The target is a Gcp-like domain-containing protein from Mycoplasmopsis agassizii, possibly a single domain of it. The site is a largely helical surface of hydrophobic and polar side chains, bordered by loops.

Target sequence: MILLVDTTNKDLLIAFFDSSYKLIKKIHFKNLKQKVETLDQSFKSILNEFNFKISDLKELYIAKGPGLFTGVRIALIYFQTFSLFHDFKIFTSDSFIFLDGEQLLIDAKGNKYFYKKNINDSEIKIGSENIEHFPEFNYDKIINNFSKYKEKFILEKDNSNIKEIYLKDPQIGKAKW

The starting design is a 63-residue helical minibinder: MDKKAEKYLKEFIKYLKEAIKRSDDEDFNPDWKKLLKLILEMFKERRRERRREERRRRRRRRR

Modelled complex:
Amino acid sequence: MILLVDTTNKDLLIAFFDSSYKLIKKIHFKNLKQKVETLDQSFKSILNEFNFKISDLKELYIAKGPGLFTGVRIALIYFQTFSLFHDFKIFTSDSFIFLDGEQLLIDAKGNKYFYKKNINDSEIKIGSENIEHFPEFNYDKIINNFSKYKEKFILEKDNSNIKEIYLKDPQIGKAKW
Amino acid sequence: MDKKAEKYLKEFIKYLKEAIKRSDDEDFNPDWKKLLKLILEMFKERRRERRREERRRRRRRRR
């Protein structure tokens, strides 16, 4: 079983792929404010529908941010907990992978936003201007050609040491001066 | 529980405390309460699995 999960923005996305990374099932809830129960129910529904156990999860692809405070942590914490007791690979990317076009802007709330100048930049910047309309994430681009897009994710060497990207966390003030 | 699981739980409690502090409303972030509940249930299920494994090992040794 191969999954892609995103909870970093306003939506919940879970995509299930076969061993050739072809899309088998998409679960997409738009503008879902409370995600934890729906994430758990959706994951368990996939297990039940295809007669899988948690141990059948082999690869997880997940965005670790930037994004909303709770959203960047929910899916990561949920699956990291399973990874304490089950063997699977976790691959991560930043959330800009879901944007296409020229506007690489992600809402940070409170009249702040995360941005990149170019999609391949490693540095994520914070803006403070009022942005009226944020670009929508394009999940279908990624999931309908996942054999290509999976290569933009990085294999995590230690599942217990994956850090979310938030940049507005008060604990970011502990960053090296 | 091993040291890895305890360290993970400490990190989660740290995030939970931060989420509570950022709430202006008593019911803000019900997701964090549900996540804690799910995590504790996952740990309980792991303990049950360990007990079942220990019983199977004891039965095999008796034979």

All structures and binding effects described here are computed rather than measured. Each trial edits the template, meaning the best design so far.

Problem: What do A19M and K34R do to the starting design?

Solution: Predicted affinity is higher, and both edits enter the template. In the binder's first helix, Met19 rests against target Phe69, which alanine hardly reached. In the second, Arg34 keeps lysine's contact with target Val36 and salt bridge to Glu37, and adds packing against Glu37. Longer reach may help at either position.

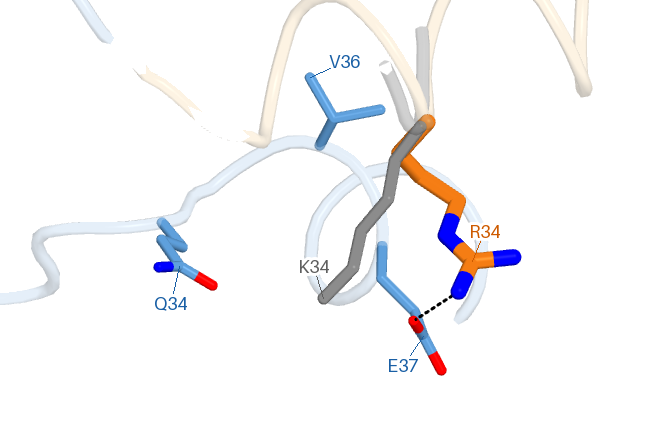
K34R beside target Gln34, Val36 and Glu37, with the old side chain gray, the new one orange and target residues blue. These views use one predicted model apiece and draw its polar contacts as dashes; the text goes by what most predictions agree on, which may be fewer bonds.

Problem: How does the template respond to E18R, R22E and F43H?

Solution: Predicted affinity is about the same, so the template stays. Binder positions 18 and 22 make little or no contact either way. His43 gives up phenylalanine's packing on target Thr81, Leu84 and Phe85, but binder Leu9 moves against the latter two, perhaps compensating.

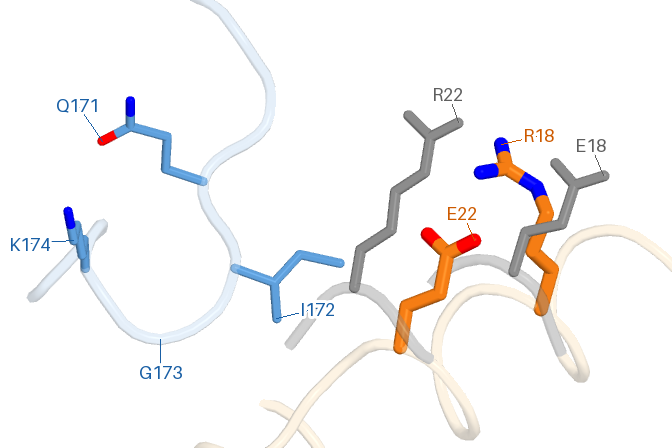
R22E and E18R, with target Gln171 through Lys174.

Problem: What follows from R22E with W32L?

Solution: The modelled interaction gets weaker. Binder Trp32 spans target Thr70, Arg73 and Ile77 and hydrogen-bonds to Thr70, whereas leucine only touches Thr70. Since binder Arg22 only grazed the target, losing the broad ring is the likelier cause.

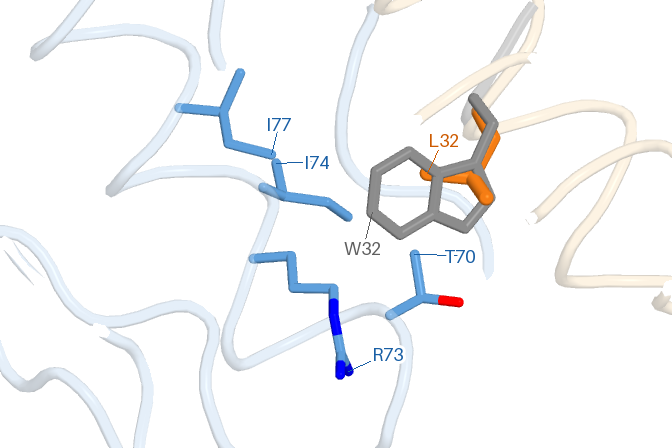
W32L, with target Thr70, Arg73, Ile74 and Ile77.

Problem: How do Y8N and D27N fare?

Solution: They are computed to be unfavorable. Binder Tyr8 lies against target Gln80, Thr81 and Leu84, hydrogen-bonding to Thr81 and the Ile77 backbone. The short asparagine loses all of this, which probably matters more than binder loop position 27, with no lasting contact before or after.

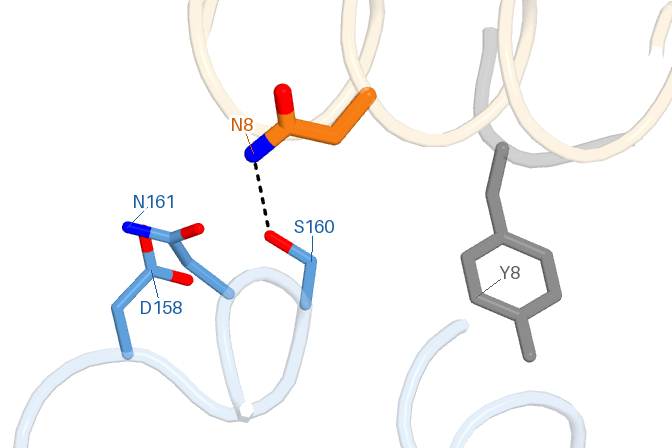
Y8N near target Asp158, Ser160 and Asn161, with the old binder overlaid on the new pose.

Problem: What if Y8N, R22E and W32L are combined?

Solution: The set is predicted to destabilize the complex. In a shifted pose, binder Asn8 meets target Leu84 and Ser160, Leu32 retains only target Thr70, and Glu22 stays peripheral. The smaller side chains apparently cannot replace two aromatic rings and their hydrogen bonds.

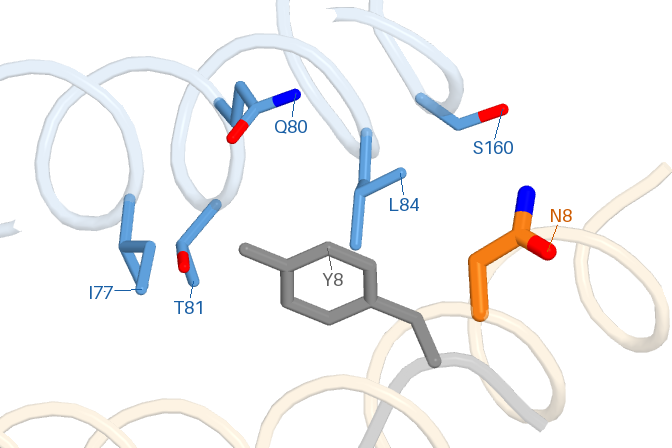
Y8N, with target Ile77, Thr81, Leu84 and Ser160.

Problem: What is the effect of Y8Q with M19L?

Solution: Predicted affinity is lower. Of tyrosine's partners, binder Gln8 keeps only target Leu84, while the branched Leu19 falls almost out of reach of target Phe69. Either loss could be responsible.

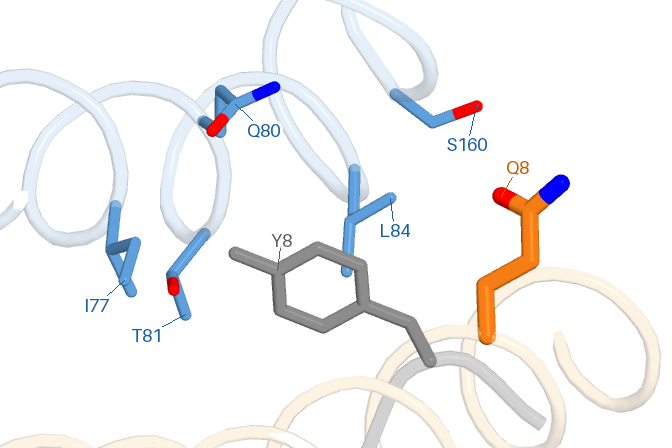
Y8Q, with target Ile77, Gln80, Thr81 and Leu84.

Problem: Where do N29Y and I39N lead?

Solution: The modelled interaction weakens. Binder Tyr29 loses asparagine's contact with target Thr70. Asn39 still touches target Thr81 and adds a hydrogen bond, but that may not repay the cost of taking an amide out of water. The pose also shifts, costing binder Tyr8 its bond to the target backbone.

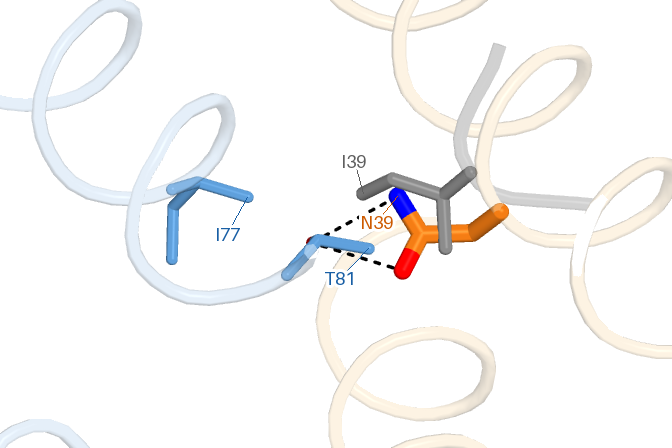
I39N, with target Ile77 and Thr81.

Problem: What happens with Y8L and Y15F?

Solution: Predicted affinity is essentially unchanged, and neither edit is kept. Both positions lose their hydrogen bonds, yet binder Leu8 sits against target Leu84 and Ser160, and Phe15 against target Arg73 and Ile77. Hydrophobic packing seems able to offset the missing hydroxyls.

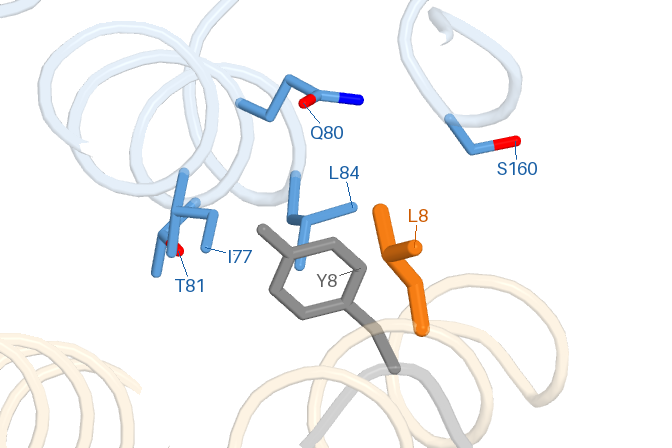
Y8L, with target Thr81, Leu84 and Ser160.

Problem: How do R22E, P30Q and R46I affect the complex?

Solution: They are predicted to destabilize it greatly. Binder Glu22 has no stable contact, Gln30 adds a hydrogen bond to its target neighbor Gln34, and Ile46 meets target Phe85 as arginine did. These contacts do not explain so large a drop, though elsewhere binder Tyr8 loses both hydrogen bonds.

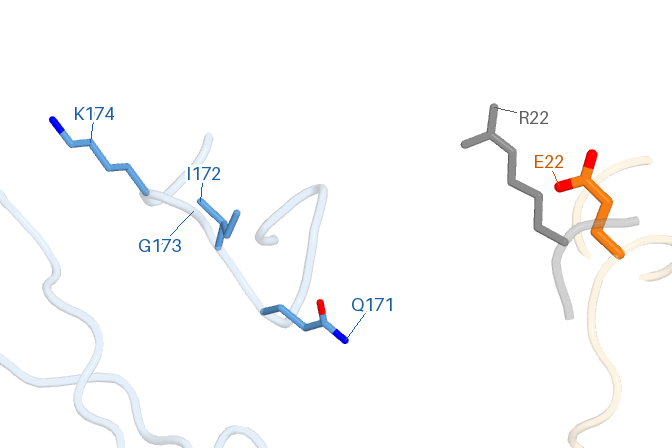
R22E, with target Gln171 through Lys174.

Problem: What does pairing Y8N with M42A do?

Solution: The pair is computed to be unfavorable. Binder Met42 fits against target Tyr78, Thr81 and Phe82, whereas alanine merely brushes Thr81. Uncovering that patch plausibly hurts, but Asn8 also retains only target Leu84, so the effects cannot be separated.

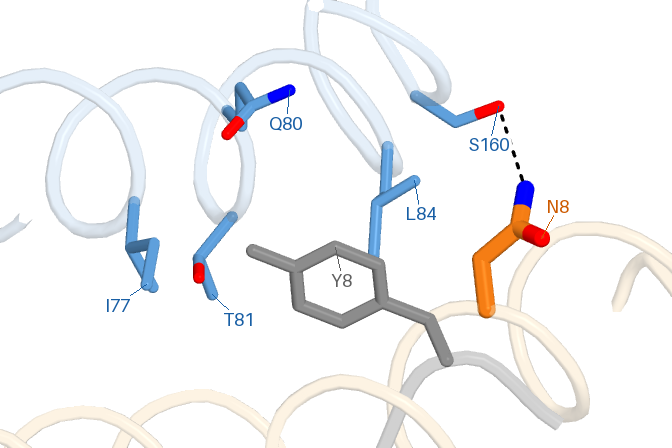
Y8N, with target Gln80, Thr81 and Leu84.

Problem: What comes of F12Y, D24G and F28D?

Solution: The modelled interaction gets stronger, and all three join the template. Binder Phe12 touched only target Ile77; Tyr12 also reaches target Gln80 and Leu84 and hydrogen-bonds to the Ser160 backbone. Binder Asp28 bonds to target Thr70, where phenylalanine had no regular partner, while position 24 stays out of contact. The new polar contacts may outweigh the hydrogen bonds that binder Tyr8 loses as the pose moves.

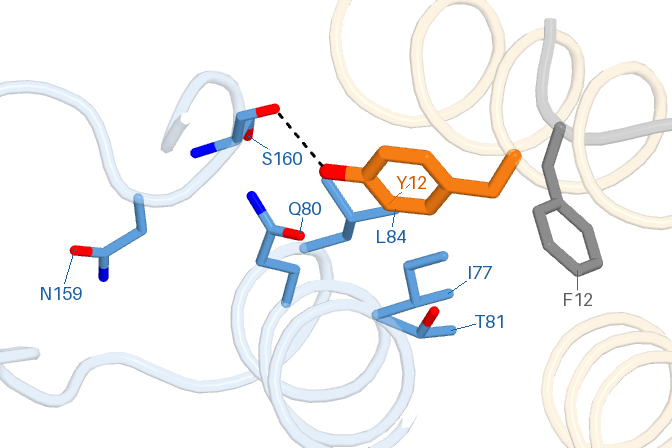
F12Y, with target Ile77, Gln80, Leu84 and Ser160.

Problem: How does this template take Y8F and D28G?

Solution: Predicted affinity falls. Binder Phe8 preserves the packing on target Leu84 and Ser160, but Gly28 loses the bond to target Thr70 and may loosen the second helix. That makes D28G the likelier cause, although binder Tyr12 also loses its hydrogen bond.

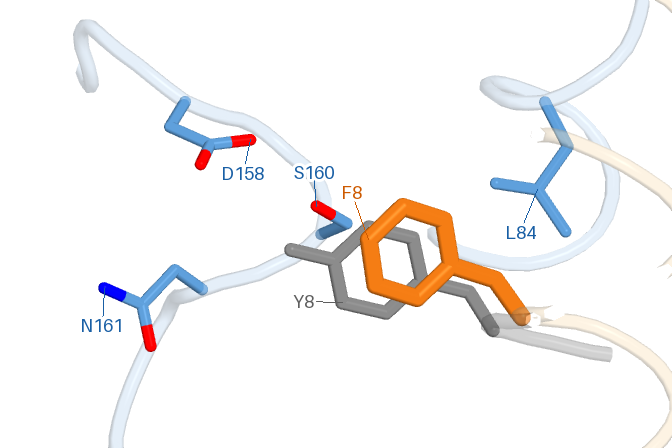
Y8F, with target Leu84, Ser160 and Asn161.

Problem: What results from Y8N, L9I and W32L?

Solution: The combination is computed to be unfavorable. Binder Ile9 gains firmer contact with target Leu84 and Phe85. However, Asn8 lets go of target Ser160, and Leu32 keeps target Thr70 while losing Phe69, Arg73 and Ile74. The losses appear to dominate.

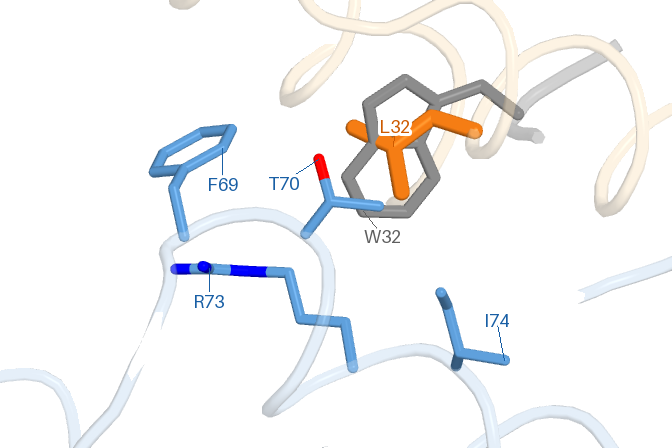
W32L, with target Phe69, Thr70, Arg73 and Ile74.

Problem: What do D31Q and I39V bring?

Solution: They are predicted to stabilize the complex and are carried forward. Binder Asp31 hydrogen-bonded to the backbone of target Lys35 and Val36. Glutamine, longer and able to donate as well as accept, adds the backbone of target Lys33. Binder Val39 maintains contact with target Thr81. Neither edit is tested alone.

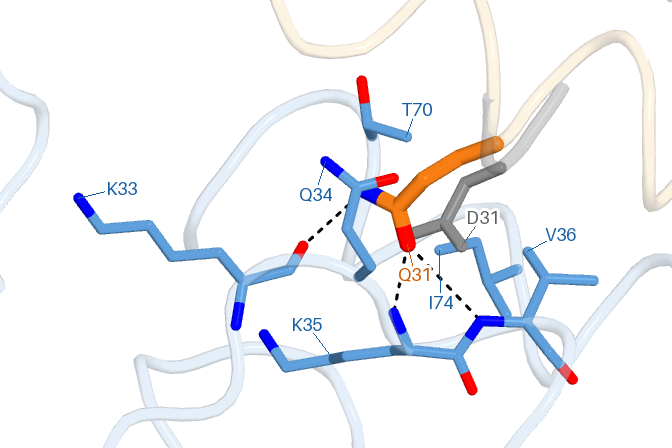
D31Q, with target Lys33 through Val36.

Problem: How do Y8H, Y15W and V39S perform?

Solution: Predicted affinity is much lower. Binder His8 gains a hydrogen bond to target Ser160 but loses Asn161. Trp15 keeps tyrosine's packing without its bond to target Arg73, and Ser39 scarcely reaches target Thr81. Binder Leu16 and Leu35 also leave target Ile77, suggesting a loosened hydrophobic center.

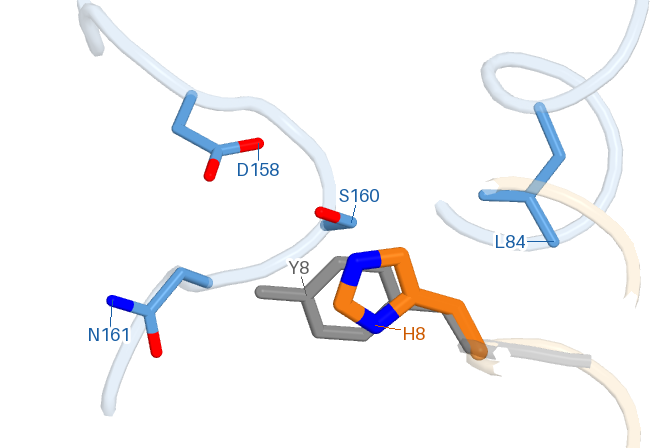
Y8H, with target Leu84, Ser160 and Asn161.

Problem: What is the outcome of L9I with Q31D?

Solution: The modelled interaction holds about level, and the template stands. Binder Asp31 gives up the bond to target Lys33, while Ile9 settles against target Phe85, which leucine only skimmed. Either these changes cancel, or glutamine's extra bond matters little.

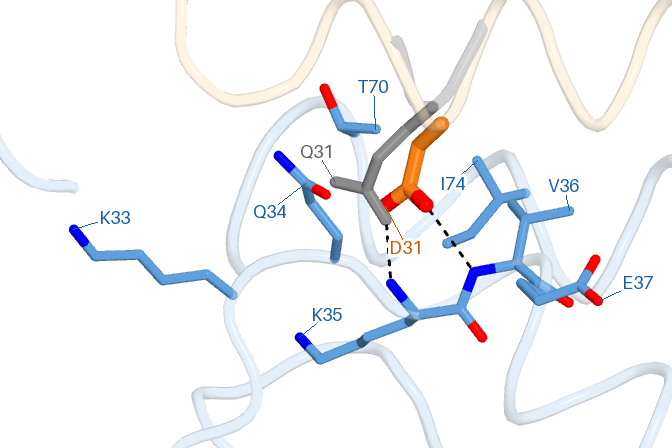
Q31D, with target Lys33 through Glu37.

Problem: What happens with M19I and D27S?

Solution: They are computed to be strongly unfavorable. Binder residue 19 leaves target Phe69 for Ile172, and Ser27 loses the hydrogen bond that the binder's loop backbone made to target Gln34. Either loss may contribute, the second perhaps through a changed loop shape.

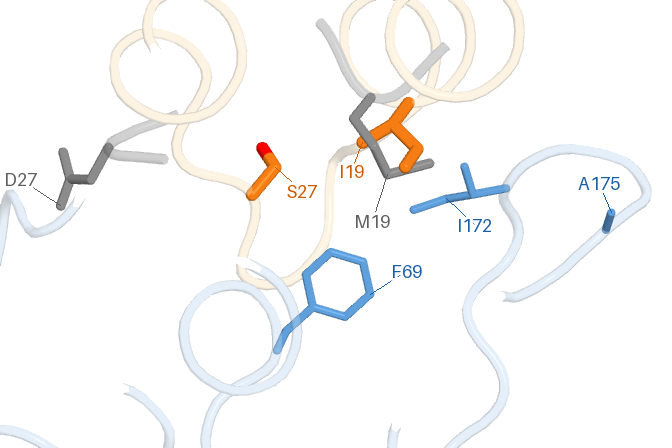
M19I and D27S, with target Phe69, Ile172 and Ala175.

The best design comes from trial 14 and carries F12Y, A19M, D24G, F28D, D31Q, K34R and I39V. Its interface is confidently modelled, and its predicted affinity is far higher than the starting design's.

Final sequence: MDKKAEKYLKEYIKYLKEMIKRSGDEDDNPQWKRLLKLVLEMFKERRRERRREERRRRRRRRR

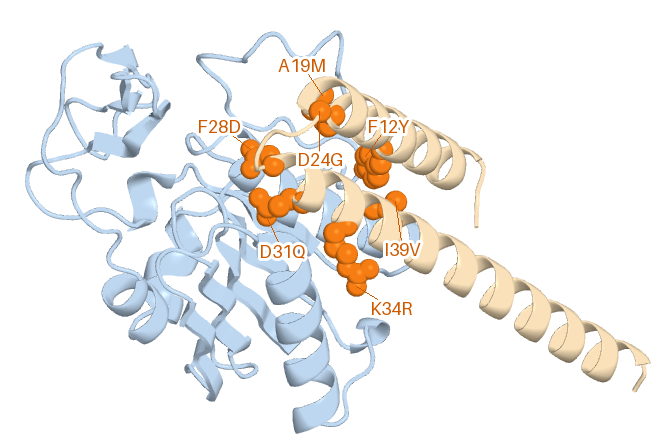
The final complex, with the target pale blue, the binder pale orange and side chains that differ from the start as orange spheres.

The predictions favor broad hydrophobic coverage of the target from Phe69 to Phe85, although grouped edits make each position's preference an inference. On the binder's first helix, they favor tyrosine or perhaps leucine at 8 against target Leu84, Tyr12 reaching the target's Ser160 backbone, tyrosine or phenylalanine at 15 over target Arg73 and Ile77, and Met19 on target Phe69. On the second, they favor Trp32 across target Thr70 and Arg73, a branched nonpolar residue at 39 against target Thr81, and Met42 beside target Tyr78 and Phe82.

Around that center, the predictions favor polar partners: binder Asp27 using its backbone to meet target Gln34, Asp28 for target Thr70, glutamine or aspartate at 31 for the target's Lys35 and Val36 backbone, and Arg34 for target Glu37. The choices to avoid are those found only in designs of lower predicted affinity, notably binder asparagine or glutamine at 8, leucine at 32, branched residues at 19, glycine at 28, polar residues at 39, alanine at 42, and the combination of R22E, P30Q and R46I.